Researcher: The site on this phosphatidylethanolamine-binding protein is made mostly of loops, with oily side chains lying among charged ones. A nanobody has to cover the oily surface while leaving the polar groups with partners or water.

The target is: MRKSLMALSLLALSIGSAAAADFSLSIPGLKDGGTAPETMVLNGMDCKGGNISPELAWKGAPAGTKSFALTFYDPDAPTGSGFWHWAVLDIPATATGLPAGAGEPSKGQLPKGARIGNSDFGDPSYAGPCPPVGSGAHRLQFVLHALKTEKLPDLAGKTGALTGFLVNANEIARASFTLKLAR

The starting nanobody, numbered sequentially along its chain, is: DVQLVESGGGLVQPGGSLRLSCAASGFTFSLKWMGWFRQAPGKEREFIGAILIKSGLTWYAYSEKGRFTISRDNSKNTLYLQMNSLRPEDTAVYYCAAVRKKYPGEEDFVYWGQGTLVTVSS

Backbone model:
Amino acid sequence: MRKSLMALSLLALSIGSAAAADFSLSIPGLKDGGTAPETMVLNGMDCKGGNISPELAWKGAPAGTKSFALTFYDPDAPTGSGFWHWAVLDIPATATGLPAGAGEPSKGQLPKGARIGNSDFGDPSYAGPCPPVGSGAHRLQFVLHALKTEKLPDLAGKTGALTGFLVNANEIARASFTLKLAR
Amino acid sequence: DVQLVESGGGLVQPGGSLRLSCAASGFTFSLKWMGWFRQAPGKEREFIGAILIKSGLTWYAYSEKGRFTISRDNSKNTLYLQMNSLRPEDTAVYYCAAVRKKYPGEEDFVYWGQGTLVTVSS
């Protein structure tokens, strides 16, 4: 009898360990470290992409998660401060993804309570990447931040730097997915 | 409903510099980008670059090699083009343009000035 109870306790520890390693972000149909598809690329300036935010899916958020923030950031943009392409804030803890095209505010495809912060174009929408020709491969970083608060202050979303500061101050875990793009 | 007026064109020697201005007036509150184009005799009109009015973000044509700088004085509603190291092939009529579209391509600019002539010659 006591040996069977010890086996059940060991199984519970195994389940706990697997769950702790499991916070992950994916983009269906793409590989982490792979090439950004044309559907995501800006439609404007000297790029002719689709300007469509990708479908995102996540799982395994840690206990204590009260909300998520999703950031899309290019640290390799030659601006001195990178380039913030998209921020989705106040995502409810019950959400497990965002549909393709969620970055277009007029489509109304965000989970209830979520909002879009400003890109570095200065508007609250997804702005696809358009790296300068010859600037090398840019790392296009999606990061899903699990947060200990349900809402961020209104200053979150005003600029990329304020968004990053306030998101990072409330983060308890993150999952990332990086794409690359060169022109 | 938008008027764009360029000034500052003229004759300049090779290697010289020139600053063009474009004053915007009329119904300007919803403009998103202002930019510069040029047209040399017998050539197609060529995009130089543009500036996003709200943030000052600049976008230059791929062919631009860093000799030209676009800036804007928001208090005067005036766009500038600083041209350095000028060459005879920079001889053209220079046009100010604007657009209300958030993410324009070159083909989306729809408000135009009358142009100012720049001649680069010894």

Modeller: Every structure and effect I describe is computed by a model that predicts and rates the interface; none is measured.

Researcher: Binder P104, in CDR3, shares a backbone hydrogen bond with target M45. Can I order P104L without worrying about losing binding?

Modeller: No, predicted binding drops. The mutant has no reliable placement on the target. Leucine has the same backbone carbonyl to offer, so I suspect proline's ring matters for shaping the loop.

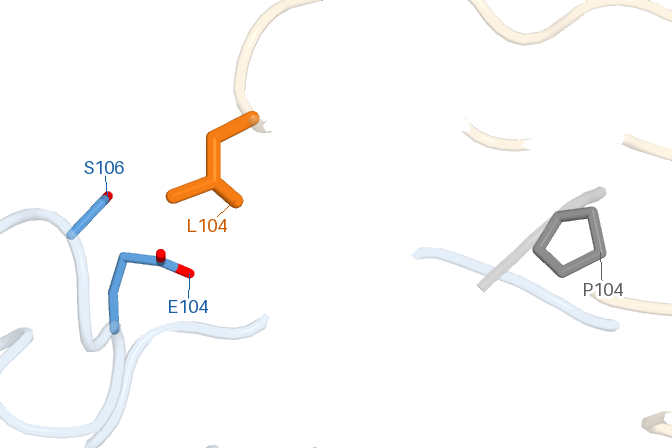
P104L overlaid on the earlier pose near target E104 and S106, with the old side chain gray, the new one orange and target residues blue. In every panel, a dashed line is a polar contact in that particular model; a bond that most other predictions lack is treated as absent in the text.

Researcher: Binder L57, in CDR2, rests against target F83 and F121. Tell me what L57W does to affinity.

Modeller: It leaves predicted affinity about the same, so leucine stays. Tryptophan keeps target F83 but touches M45 in place of F121, perhaps an even exchange of hydrophobic surface.

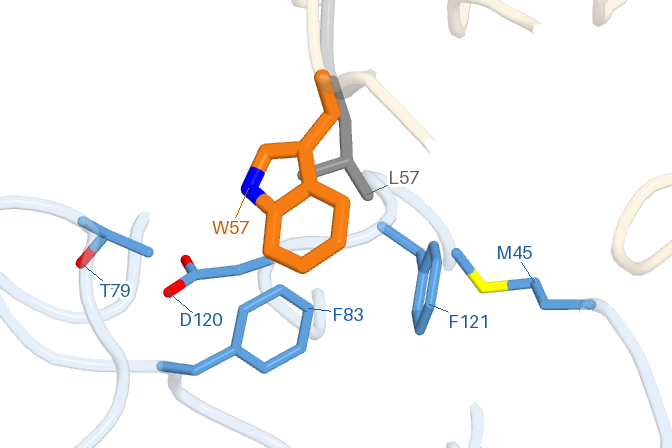
L57W with target M45, F83 and F121.

Researcher: Is L57V, at that same contact with the two phenylalanines, likely to make the binder stickier?

Modeller: No, it is predicted to be less sticky, and its pose is uncertain. Since leucine and tryptophan both serve, valine may be too short to reach the rings well.

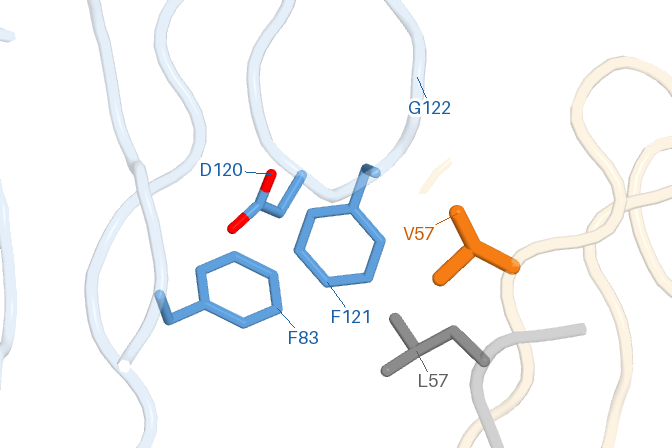
L57V with target F83, D120, F121 and G122.

Researcher: Binder Y103, in CDR3, lies against target L42, F121 and A127. Does Y103A weaken or strengthen the association?

Modeller: It weakens the modelled association, and no dependable pose emerges. Alanine's methyl group probably cannot span the surface that the aromatic ring covers.

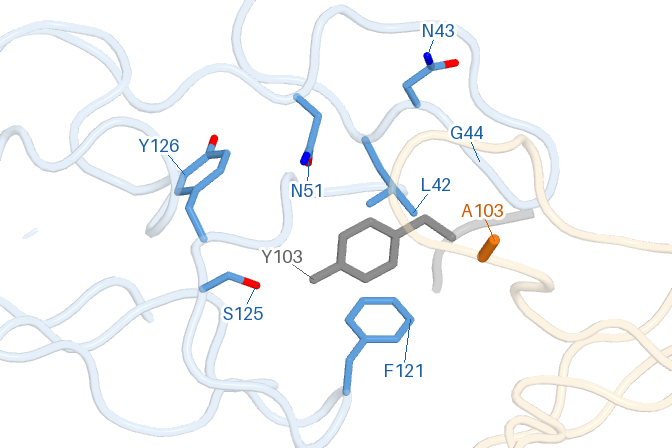
Y103A overlaid on the earlier pose, with target L42, F121, S125 and Y126.

Researcher: Binder W59, in CDR2, contacts target M45. True or false: W59Y would outperform the best design so far.

Modeller: False, it is expected to underperform. Its contacts are too uncertain to read, but tyrosine's smaller ring may cover the methionine less well than the broad indole does.

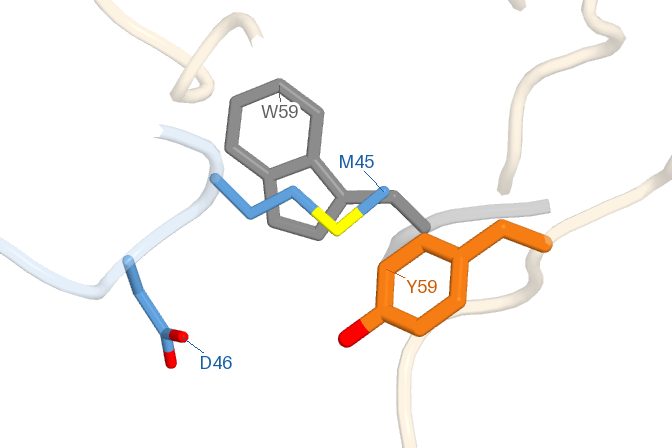
W59Y beside target M45 and D46.

Researcher: Binder L52, also in CDR2, touches target F121. Weaker or stronger: the binder with L52G?

Modeller: Weaker in the prediction, with no trustworthy pose, so the starting design still leads. Glycine removes the side chain and loosens the backbone, and either change could hurt.

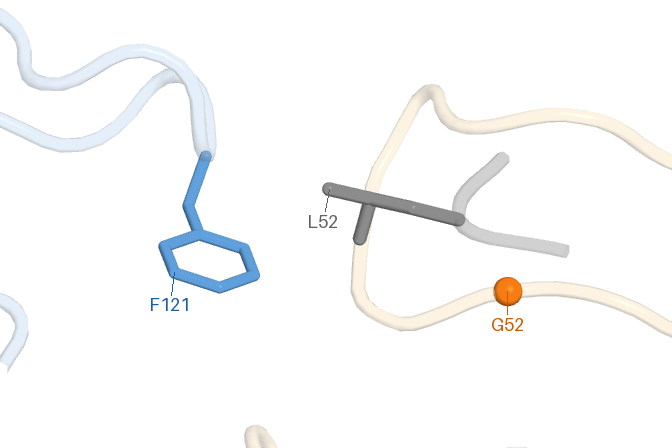
L52G beside target F121.

Researcher: Can I order L52V, changing that same contact with target F121, without losing binding?

Modeller: Yes, predicted binding improves greatly, and this becomes the best design so far. Valine still touches target F121, and new contacts appear elsewhere. Binder K32 forms a salt bridge with target D123, binder K54 settles against target G122, and binder S55 hydrogen-bonds to the backbone of target D120. Valine branches at its beta carbon, right beside the backbone, which may shape CDR2 so that the surrounding residues seat better.

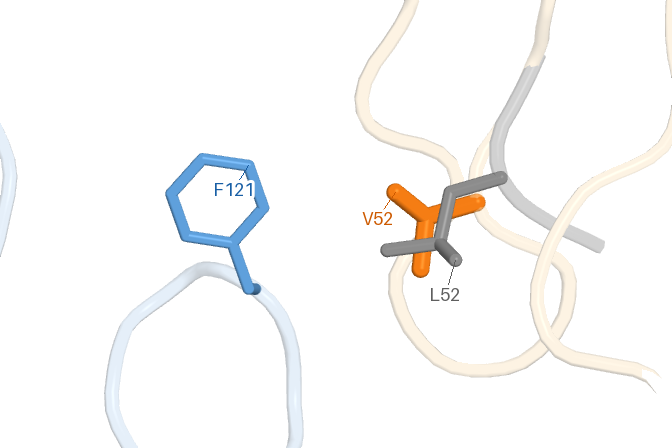
L52V beside target F121.

Researcher: With V52 in place, binder Y103 touches target L42, N51, F121 and A127, and hydrogen-bonds to S125 and the Y126 backbone. Tell me what Y103R does to affinity.

Modeller: It lowers computed affinity sharply, and the model cannot place the mutant with confidence. Arginine is long and can donate hydrogen bonds, but it presumably fits poorly because it brings a charge where a neutral ring meets oily neighbours.

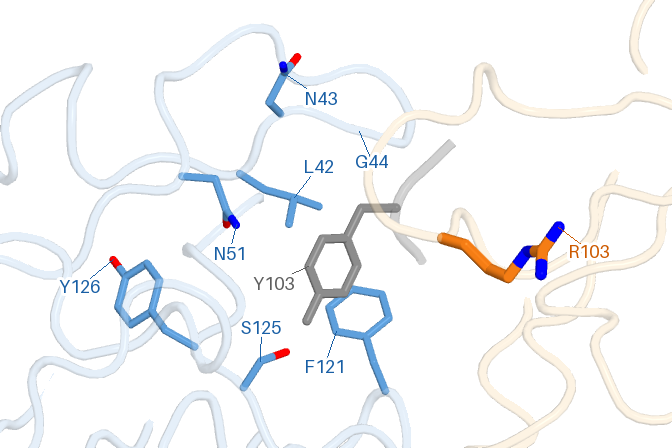
Y103R overlaid on the earlier pose, with target L42, N51, F121, S125 and Y126.

Researcher: Binder P104 still has its backbone bond to target M45. Is P104T likely to make the binder stickier?

Modeller: No, it is predicted to be far less sticky, with no reliable pose. Threonine is close to proline in size, which again suggests that the ring's restraint on the backbone is what counts.

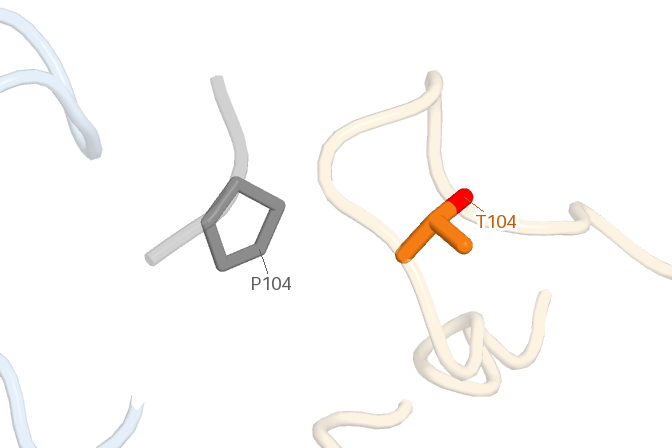
P104T overlaid on the earlier pose, with no target residue near enough to draw.

Researcher: Next door, binder G105 only grazes target G44 and M45. Does G105F weaken or strengthen the association?

Modeller: It strengthens the predicted association, and F105 is carried forward with V52. The ring lies against target N43, G44 and K48, and binder W59 gains a hydrogen bond to target D46. In exchange, binder E107 loses its salt bridge to target K48, and binder Y62 leaves target V133. Covering surface that glycine leaves open seems to outweigh those losses.

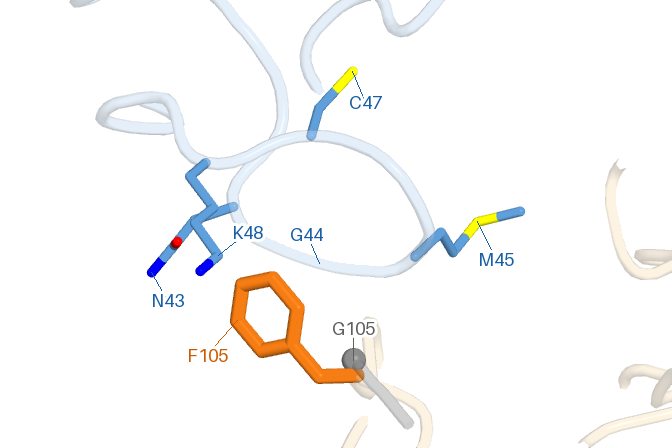
G105F with target N43, G44, M45, C47 and K48.

Researcher: Binder P104 keeps its backbone bond to target M45 beside the new phenylalanine. True or false: P104L would now outperform the best design so far.

Modeller: False, it is expected to fall far short, and the pose is again uncertain. The added packing next door apparently cannot make up for losing proline.

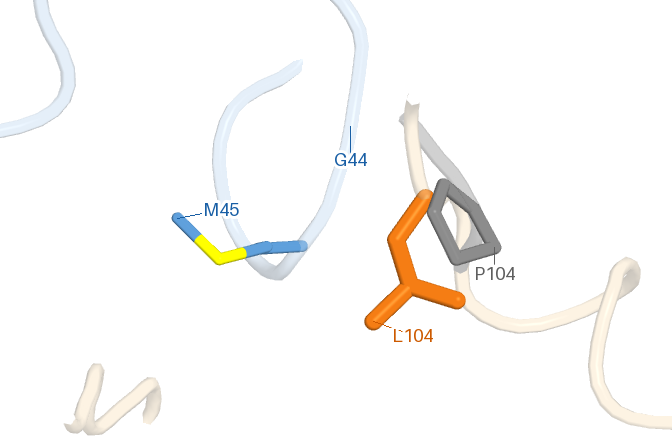
P104L with target G44 and M45.

Researcher: Binder S55, in CDR2, hydrogen-bonds to the target backbone at D120 and F121. Weaker or stronger: the binder with S55V?

Modeller: Stronger, as modelled, so V55 joins V52 and F105. Valine presses against target F121, and the binder's framework residue Y62 regains target V133. Serine's hydrogen bonds may be worth little on balance, because water can supply similar ones, whereas valine helps bury an oily ring.

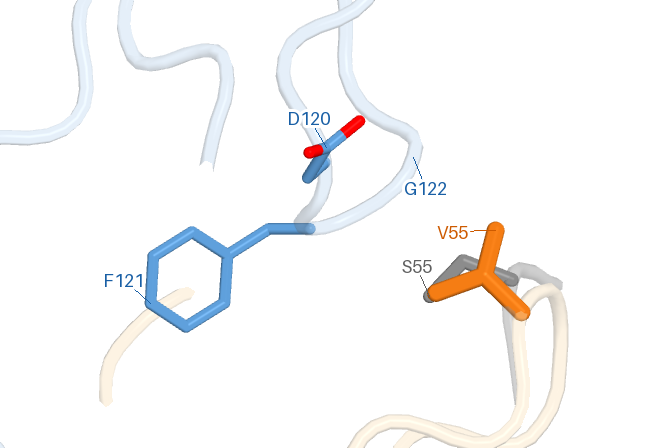
S55V with target D120, F121 and G122.

Researcher: Binder V52 sits against target F121. Can I order V52I without worrying about losing binding?

Modeller: Yes, predicted binding holds about steady, though valine is retained. Isoleucine touches target F121 too, while binder K54 loses its packing against target G122 and binder V55 its contact with F121. The contacts don't explain why those losses cost so little, but the tie fits a preference for beta branching.

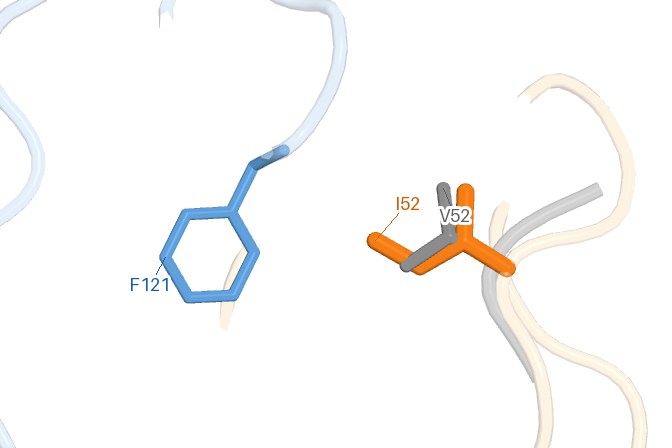
V52I beside target F121.

Researcher: Binder W59 now covers target M45 and D46, and hydrogen-bonds to D46. Tell me what W59V does to affinity.

Modeller: It lowers predicted affinity. Valine keeps target M45 but loses D46, having neither the reach nor a side-chain donor. Since tyrosine also falls short in the starting design, the indole's particular size and shape probably matter.

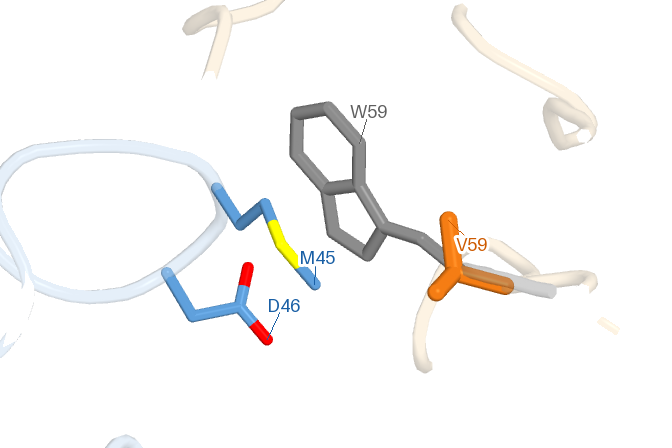
W59V beside target M45 and D46.

Researcher: Binder W33, in CDR1, touches both M45 and F121 on the target. Is W33L likely to make the binder stickier?

Modeller: No, the prediction is much less sticky, with no convincing pose. Leucine is hydrophobic too, but is probably too small to bridge these separate target loops.

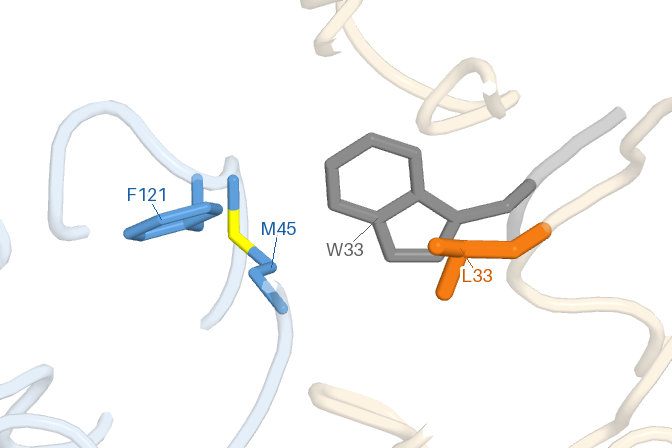
W33L with target M45 and F121.

Researcher: Binder Y103 contacts target L42, F121 and A127, with hydrogen bonds to S125 and the Y126 backbone. Does Y103P weaken or strengthen the association?

Modeller: It greatly weakens the computed association. Proline makes no lasting contact with the target. Binder W59 also loses its packing and hydrogen bond with target D46, and binder K102 its hydrogen bond to target S125. Removing the aromatic ring and constraining the backbone here probably disturbs the wider interface.

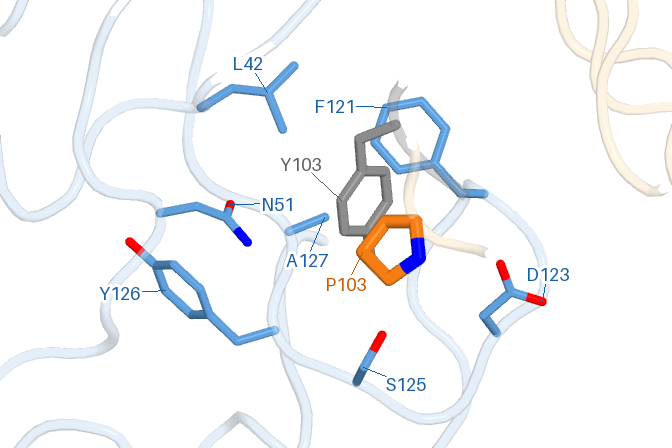
Y103P with target L42, F121, S125, Y126 and A127.

Researcher: Which design comes out best overall?

Modeller: The one with the mutations L52V/S55V/G105F. Its predicted binding is far better than that of the start, and its interface is modelled with confidence.

Its sequence is: DVQLVESGGGLVQPGGSLRLSCAASGFTFSLKWMGWFRQAPGKEREFIGAIVIKVGLTWYAYSEKGRFTISRDNSKNTLYLQMNSLRPEDTAVYYCAAVRKKYPFEEDFVYWGQGTLVTVSS

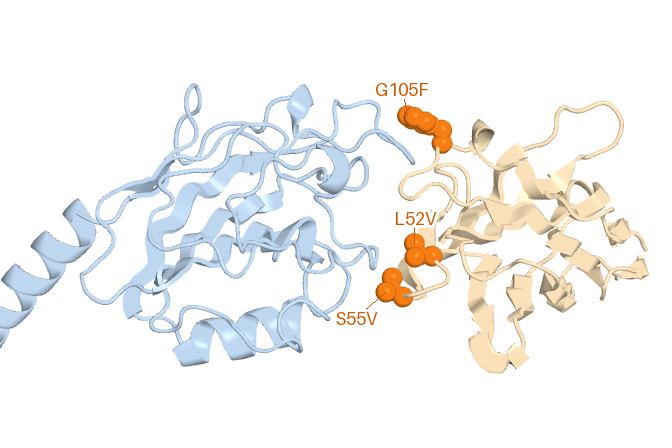
The whole final complex, with the target pale blue, the binder pale orange and the L52V/S55V/G105F side chains as orange spheres.

Researcher: What does this target want from a binder?

Modeller: The predictions favor a hydrophobic enclosure around target F121, built from binder W33, V52, V55, L57 and Y103. Position 52 does best with beta-branched valine or isoleucine, and 55 with valine over serine. Position 57 appears to need the reach of leucine or tryptophan. Tyrosine at 103 supplies both a ring and hydrogen bonds, while binder K32, K54 and K102 add polar contacts to target G122, D123 and S125.

Along the target loop around M45, they favor tryptophans at binder 33 and 59, proline at 104 and phenylalanine at 105, the last even at the cost of a salt bridge. They argue against glycine at 52, valine at 57, smaller replacements for either tryptophan, leucine or threonine at 104, and alanine, arginine or proline at 103.